# Design review: a minibinder for tRNA (guanine-N(7)-)-methyltransferase

The target is tRNA (guanine-N(7)-)-methyltransferase from the Terrabacteria group.

Target sequence: MSIRTYKPRRGRVTPRQAAALDLRDGLLIDMDDAGFTLEGEWGGLPVIMEIGFGTGAATVEMAQQRLDLGLLAIDVHTPGIGDLLHRVRAAGLTNVRVMEADALEVLRAMIPEGSLAGYRLYFPDPWPKARHHKRRLVTPEHATLLGTRAKPSATWDLATDWAPYAEQMLDVLDAHPMWEGGVIARPSERPITRFEQTALDQGRAITDLRYVRTAD

Starting binder sequence: MSRKERRRKRRRRELIQMIFEKDMIGFLKVVVKEMEEEGGVDEEEVYEKLLEHAEEFVGQFDSMDDEELEELKKIEDDVYDSYMEEYRKR

Modelled complex:
Amino acid sequence: MSIRTYKPRRGRVTPRQAAALDLRDGLLIDMDDAGFTLEGEWGGLPVIMEIGFGTGAATVEMAQQRLDLGLLAIDVHTPGIGDLLHRVRAAGLTNVRVMEADALEVLRAMIPEGSLAGYRLYFPDPWPKARHHKRRLVTPEHATLLGTRAKPSATWDLATDWAPYAEQMLDVLDAHPMWEGGVIARPSERPITRFEQTALDQGRAITDLRYVRTAD
Amino acid sequence: MSRKERRRKRRRRELIQMIFEKDMIGFLKVVVKEMEEEGGVDEEEVYEKLLEHAEEFVGQFDSMDDEELEELKKIEDDVYDSYMEEYRKR
Repeated sequence: MSIRTYKPRRGRVTPRQAAALDLRDGLLIDMDDAGFTLEGEWGGLPVIMEIGFGTGAATVEMAQQRLDLGLLAIDVHTPGIGDLLHRVRAAGLTNVRVMEADALEVLRAMIPEGSLAGYRLYFPDPWPKARHHKRRLVTPEHATLLGTRAKPSATWDLATDWAPYAEQMLDVLDAHPMWEGGVIARPSERPITRFEQTALDQGRAITDLRYVRTAD
Repeated sequence: MSRKERRRKRRRRELIQMIFEKDMIGFLKVVVKEMEEEGGVDEEEVYEKLLEHAEEFVGQFDSMDDEELEELKKIEDDVYDSYMEEYRKR
């Protein structure tokens, strides 16, 4: 019996994506990189973690707007990671680093307590069936984990087009001792992505939330 | 139920009402535009489509109590009436 070559998680990558993934220039960080530090990568810039970035077009636009911030972009979708790597290099950005990883594992294993300036969680998978709600990022336990890695006054920006998940985000975070905030008007720094435009074209409402890490 | 729990329940209810209103308005814009492109707007059909859309919205949730459903129904009717009144002026 032969073992087939197993493709990484999300199927085929294009040649451009493959080339971007194979280039070892320090932009793509391995989760087990023992030399990784926030200071080493960003030299003291405040660092925002973006969890889930799609193809990275919005990530690049936001990074270009704020060269005074470090951006750690994390996703598990290999083709999207290839796209973001390509875009970051094409734009000549030096304030972005990318990981192909589970963000919760990165937080546990690689991020010091009280070190991040914030989080962005835009359009996370809502897992609409009740049996799948444990797969959602926004839970009390995860909000604690994110809170431990965040500086006081760090921001957590969220956006969703799924009304029950907006309700869950509000419920979880309003009850959480580490986070204070609520619903906001659409923040200007968040560009409209193709995903968001599709939802808007269907008449769906988008909910934006911002929470701030409380002082201990 | 404690005072804190009542306040959290009210905030969640207010959020859902806000989202529902925006969703109903957005849906009306889409449906009316599509009907105009097809030759004209049938207000009874617009209402029927909005009702179906509202049922789909409510169906996203595991449950809602009767008071919350009544509040959403009022929002649905108010949005429909306001939108169609403005449309008729054009």

All structures and binding outcomes here are computational estimates, and none has been measured.

## 1. Lys22 to Met and Gln60 to Tyr

In the starting binder, Lys22 on helix 1 rests against target Ala205 and hydrogen-bonds to the Ile206 backbone. Binder Gln60, on helix 2, lies against target Trp162 and Pro164. The mutant is predicted to bind far more weakly, and no reliable bound structure emerges. Methionine cannot donate lysine's hydrogen bond and tyrosine adds bulk, but either substitution could be responsible.

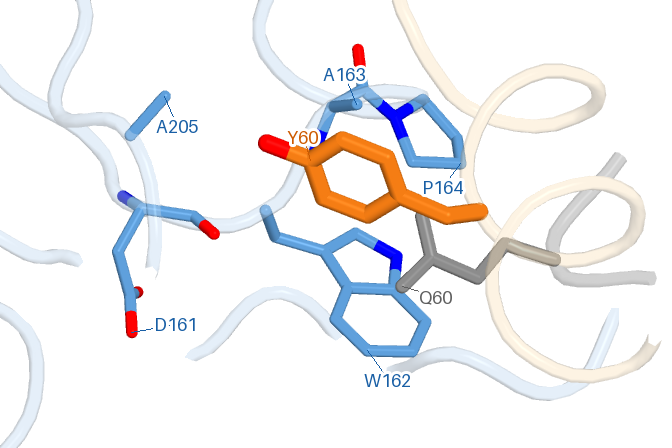
Gln60 to Tyr on the earlier design's pose, with the old side chain gray, the new one orange, and target residues including Trp162 and Pro164 blue. Each close-up shows one of several predicted models, with close polar atoms joined by dashes; a bond that most other predictions lack is treated as absent in the text.

## 2. Lys22 to Arg and Phe61 to Ile

Binder Lys22 meets target Ala205 and Ile206, while Phe61, in a binder loop, covers target Ala163 and Pro164. Together the substitutions are predicted to destabilize the complex severely. The new contacts are uncertain. Arginine keeps the charge, so the cause may be its different shape or the loss of the flat aromatic ring.

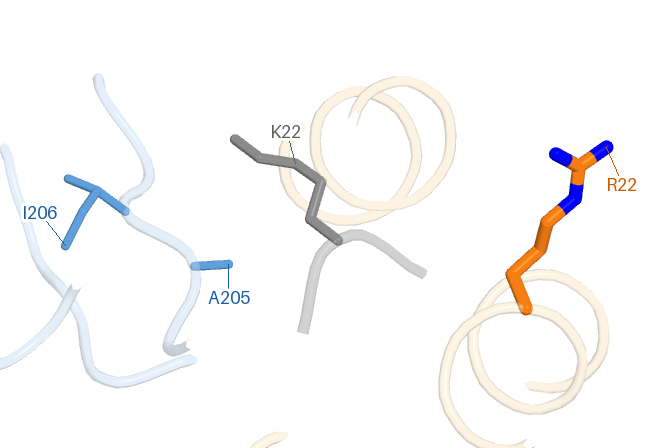
Lys22 to Arg beside target Ala205 and Ile206, overlaid on the earlier pose.

## 3. Leu15 to Phe and Val30 to Phe

On binder helix 1, Leu15 nestles against target Ala166 and Leu170, and Val30 only grazes target Asp201, Gln202 and Gly203. This pair is predicted to weaken binding greatly, leaving the binder's placement unclear. Both positions stay hydrophobic, which suggests that at least one has too little room for a ring.

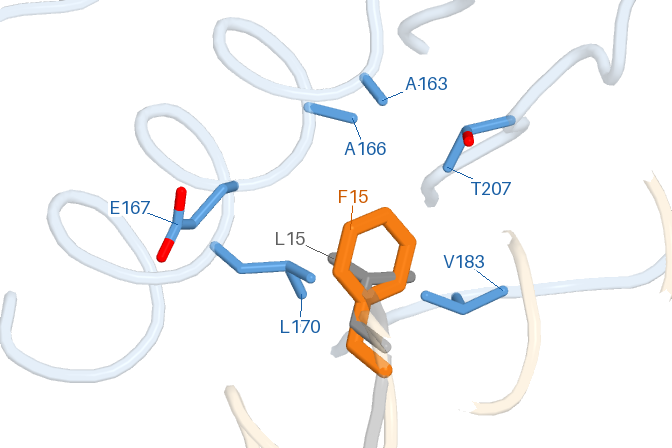
Leu15 to Phe among target residues including Ala166, Leu170 and Val183.

## 4. Arg11 to Tyr and Lys22 to Trp

Binder Arg11, on helix 1, forms a salt bridge with target Asp174, and binder Lys22 contacts target Ala205 and Ile206. Much weaker binding is predicted, with no dependable docking arrangement. Two flexible cations become bulky neutral rings, and the lost charge pair with Asp174 is one plausible cost.

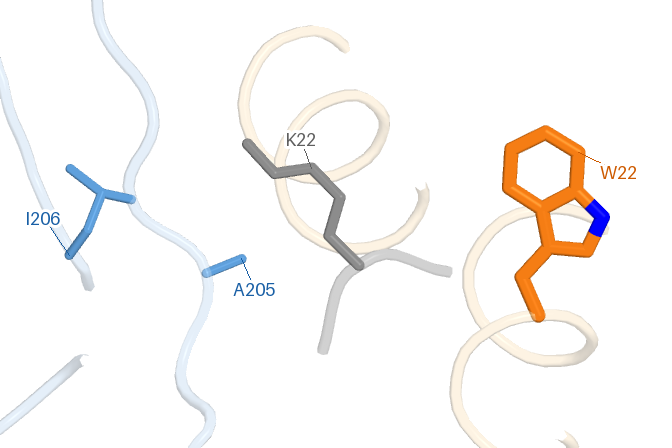
Lys22 to Trp near target Ala205 and Ile206, placed on the earlier pose.

## 5. Asp23 to Glu and Glu70 to Arg

Binder Asp23, on helix 1, just brushes the target loop at Gly203, Arg204 and Ala205. Binder Glu70, on helix 3, has no lasting target contact. The mutant is predicted to bind more tightly and becomes the current lead, with both substitutions carried forward.

Glu23 lies along target Arg204 and hydrogen-bonds to the Ala205 backbone, probably because the extra methylene brings its carboxylate within reach. Arg70 makes no consistent contact, though an indirect contribution cannot be excluded.

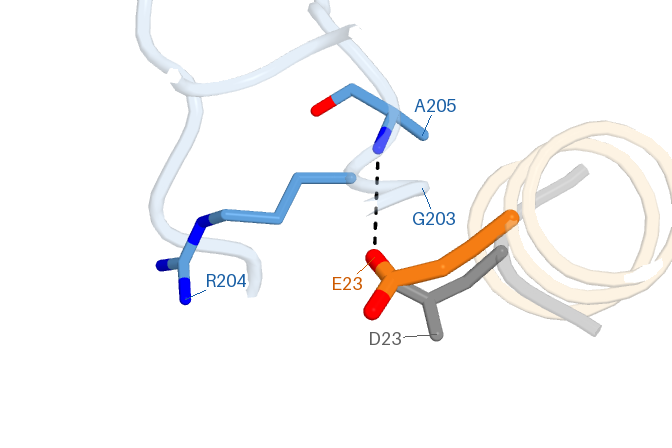
Asp23 to Glu beside target Gly203, Arg204 and Ala205.

## 6. Phe27 to Ile and His53 to Arg

Binder Phe27 on helix 1 and His53 on helix 2 both skim target Gln202 and Gly203. Replacing them is predicted to stabilize the complex, and both substitutions join the current lead.

Arg53 hydrogen-bonds to the target's Gln202 backbone, while Ile27 remains marginal. Binder Glu23 gains close contact with target Ala205, but binder Ile19 loses target Thr207, and binder Lys22 loses its hydrogen bond to target Ile206. Arginine's reach may explain the net gain, although its effect is not isolated.

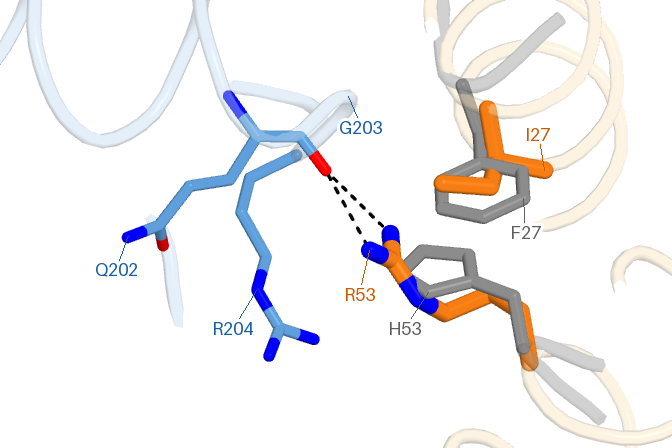
His53 to Arg and Phe27 to Ile near target Gln202, Gly203 and Arg204.

## 7. Arg11 to Leu and Leu15 to Val

In the current lead, Arg11 touches target Leu170 and pairs with Asp174, while binder Leu15 meets target Ala166 and Leu170. The mutant is predicted to bind much more weakly and cannot be placed reliably. Losing the salt bridge, shortening the side chains around Leu170, or both could account for this.

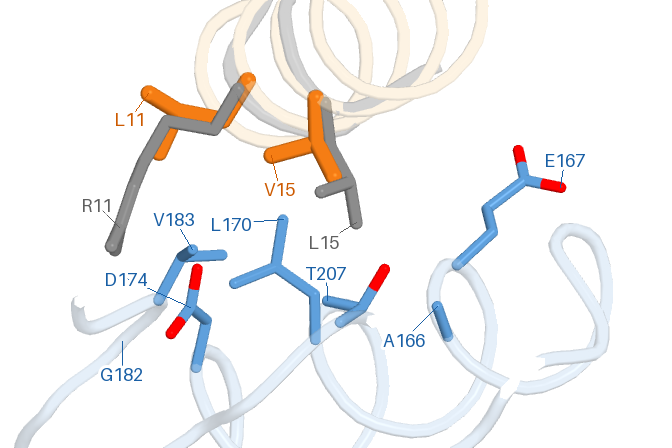
Leu15 to Val and Arg11 to Leu on the earlier pose, near target Ala166, Leu170 and Asp174.

## 8. Lys22 to Arg and Gln60 to Lys

Binder Lys22 now leans on target Ala205, and binder Gln60 still meets target Trp162 and Pro164. These substitutions are predicted to weaken binding sharply. No trustworthy contacts are available to explain why. Arg22 also appears in mutant 2, but each time alongside another interface change, so its own effect is unresolved.

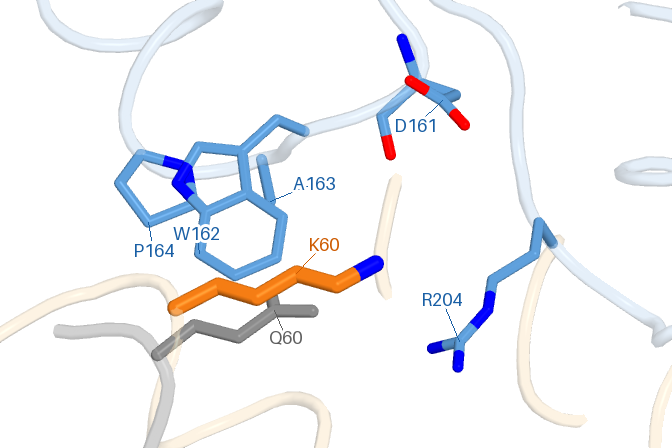
Gln60 to Lys near target Trp162, Pro164 and Arg204, overlaid on the earlier pose.

## 9. Arg8 to Lys and Lys22 to Glu

Binder Arg8, on helix 1, forms a salt bridge with target Asp171 and touches Ala175; binder Lys22 adjoins target Ala205. The pair is predicted to destabilize the complex greatly, and its geometry becomes uncertain. Lysine may reach Asp171 less well than arginine does, or the charge reversal at binder position 22 may be unfavorable.

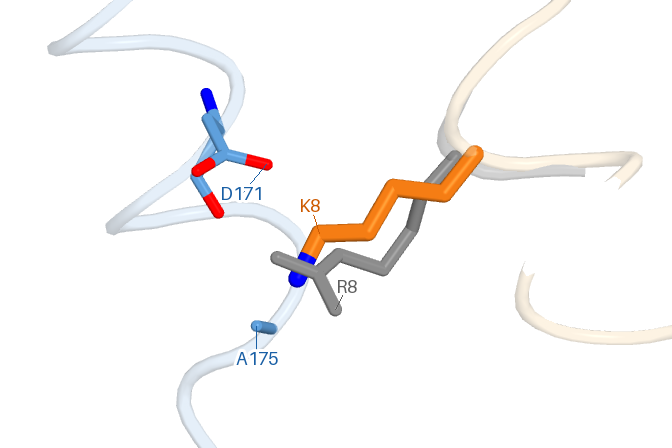
Arg8 to Lys on the earlier pose, beside target Asp171 and Ala175.

## 10. Arg53 to Phe and Gln60 to Glu

Binder Arg53 hydrogen-bonds to the target's Gln202 backbone, and binder Gln60 sits against target Trp162 and Pro164. Binding is predicted to be far weaker, without a well-defined complex. Phenylalanine cannot supply that hydrogen bond, and glutamate would put a charge against largely nonpolar groups. Either may be costly.

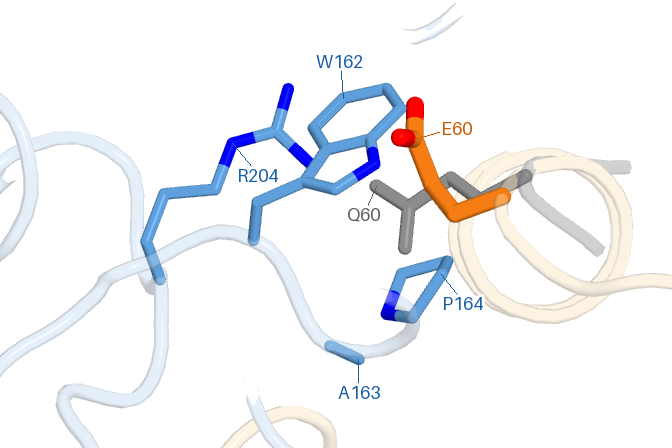
Gln60 to Glu near target Trp162 and Pro164, placed on the earlier pose.

## 11. Arg11 to His and Phe61 to Glu

Binder Arg11 engages target Leu170 and Asp174, while binder Phe61 covers target Ala163 and Pro164. This mutant is predicted to bind far more weakly than the current lead, and its contacts cannot be assigned. Shorter, mostly neutral histidine is probably a poor partner for Asp174, and glutamate likely suits the nonpolar patch badly.

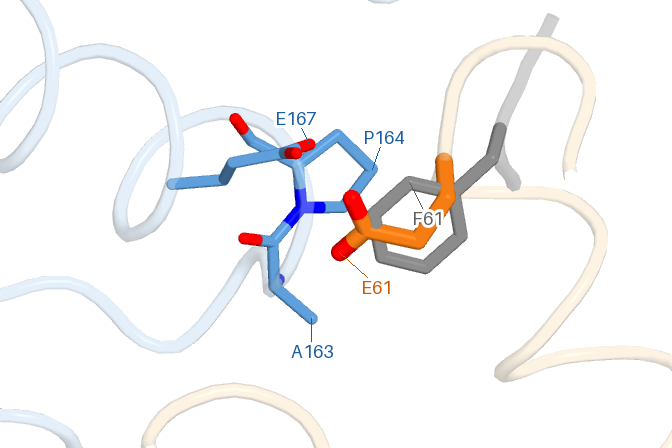
Phe61 to Glu on the earlier pose, with target Ala163, Pro164 and Glu167.

## 12. Ile19 to Leu and Gln60 to Glu

Binder Ile19, on helix 1, touches target Ala163, whose neighbors Trp162 and Pro164 meet binder Gln60. The substitutions are predicted to weaken binding severely, giving no credible bound arrangement. Size hardly changes, which points to altered branching or the added charge. Glu60 is shared with mutant 10 but is isolated in neither.

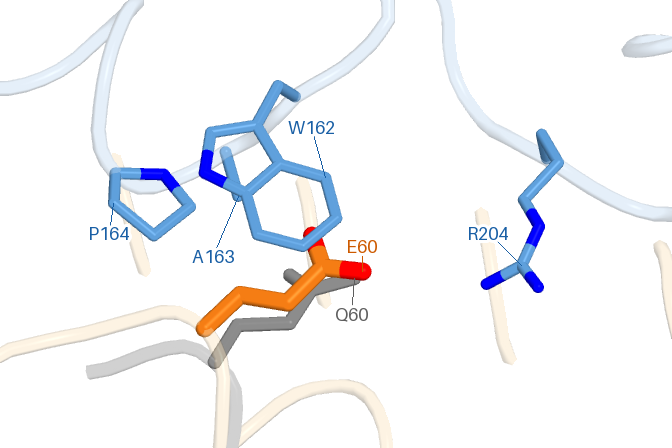
Gln60 to Glu beside target Trp162, Ala163 and Pro164, overlaid on the earlier pose.

## 13. Arg11 to Tyr and Lys22 to Met

Binder Arg11 contacts target Leu170 and Asp174, and binder Lys22 contacts target Ala205. Changing both is predicted to destabilize the complex markedly, with no settled binding mode. The result echoes mutant 4 despite a different residue at position 22, consistent with a need for the Arg11 salt bridge.

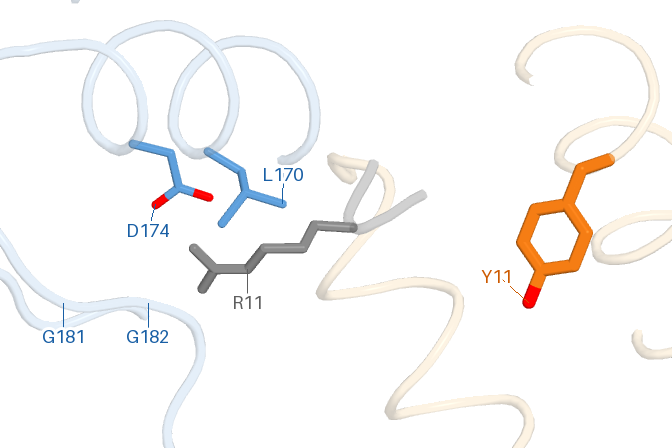
Arg11 to Tyr on the earlier pose, near target Leu170 and Asp174.

## 14. Arg11 to Ala and Gln60 to Phe

Binder Arg11 spans target Leu170 and Asp174, while binder Gln60 borders target Trp162 and Pro164. The mutant is predicted to bind much more weakly, and its position on the target is unresolved. Alanine gives up both charge and reach, and phenylalanine may crowd the space that glutamine fits.

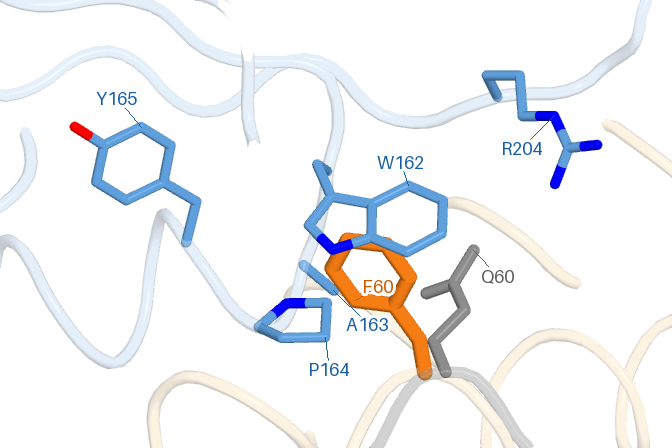
Gln60 to Phe near target Trp162, Pro164 and Tyr165, placed on the earlier pose.

## 15. Lys22 to Gln and Leu51 to Lys

Binder Lys22 rests against target Ala205, whereas Leu51, on binder helix 2, has no persistent target contact. The pair is predicted to strengthen binding, and both substitutions are kept.

Gln22 only grazes target Ala205 and Ile206, and Lys51 gains no regular partner, so the contacts do not explain the improvement. Lysine is evidently dispensable at position 22 in this background, which cautions against blaming earlier setbacks on its loss alone.

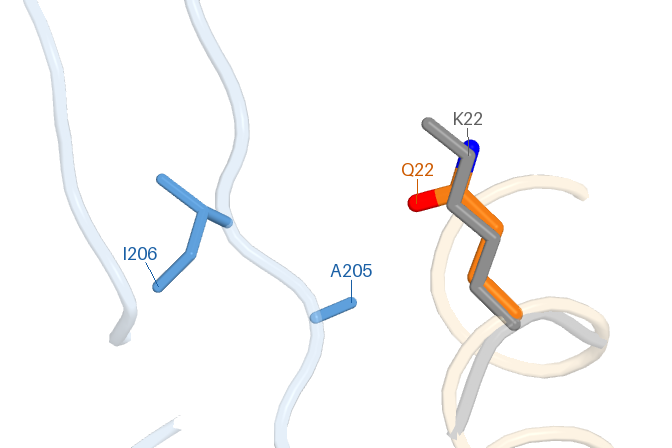
Lys22 to Gln beside target Ala205 and Ile206.

## The resulting design

Mutant 15 is the best design overall. It has a confidently modelled interface and is predicted to bind far more tightly than the starting binder. It carries Lys22 to Gln, Asp23 to Glu, Phe27 to Ile, Leu51 to Lys, His53 to Arg and Glu70 to Arg.

Final binder sequence: MSRKERRRKRRRRELIQMIFEQEMIGILKVVVKEMEEEGGVDEEEVYEKLKERAEEFVGQFDSMDDEELRELKKIEDDVYDSYMEEYRKR

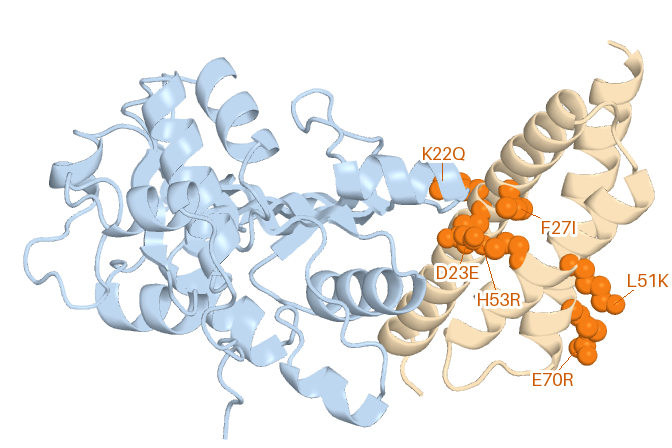
The final complex, with the target pale blue, the binder pale orange, and side chains that differ from the start as orange spheres.

## What the predictions favor for this target

Along the target's acidic helix, the predictions favor long, positive binder side chains: Arg8 and Arg12 pair with target Asp171, and Arg11 with target Asp174. Beside them, the modelled interface uses medium-sized aliphatic residues, with binder Leu15 against target Ala166 and Leu170, Ile16 against target Glu167, and Ile19 against target Ala163.

At the start of that helix, binder Phe57 and Phe61 give target Ala163 aromatic cover, and neutral binder Gln60 fits beside target Trp162 and Pro164. Binder Arg12, Ile16 and Phe57 are never varied, so their roles rest on modelled contacts alone.

The target stretch from Gln202 to Ala205 appears to suit polar side chains long enough to hydrogen-bond to its backbone, as binder Glu23 and Arg53 do. Glutamine is tolerated at nearby binder position 22.

The predictions argue against replacing binder Arg11, resizing Leu15, removing the Phe61 ring, or making Gln60 charged or aromatic. Even conservative changes at binder Arg8 and Ile19 deserve caution. Because every mutant pairs two substitutions, these warnings are firmest at positions 11 and 60, where several different replacements accompany much weaker predicted binding.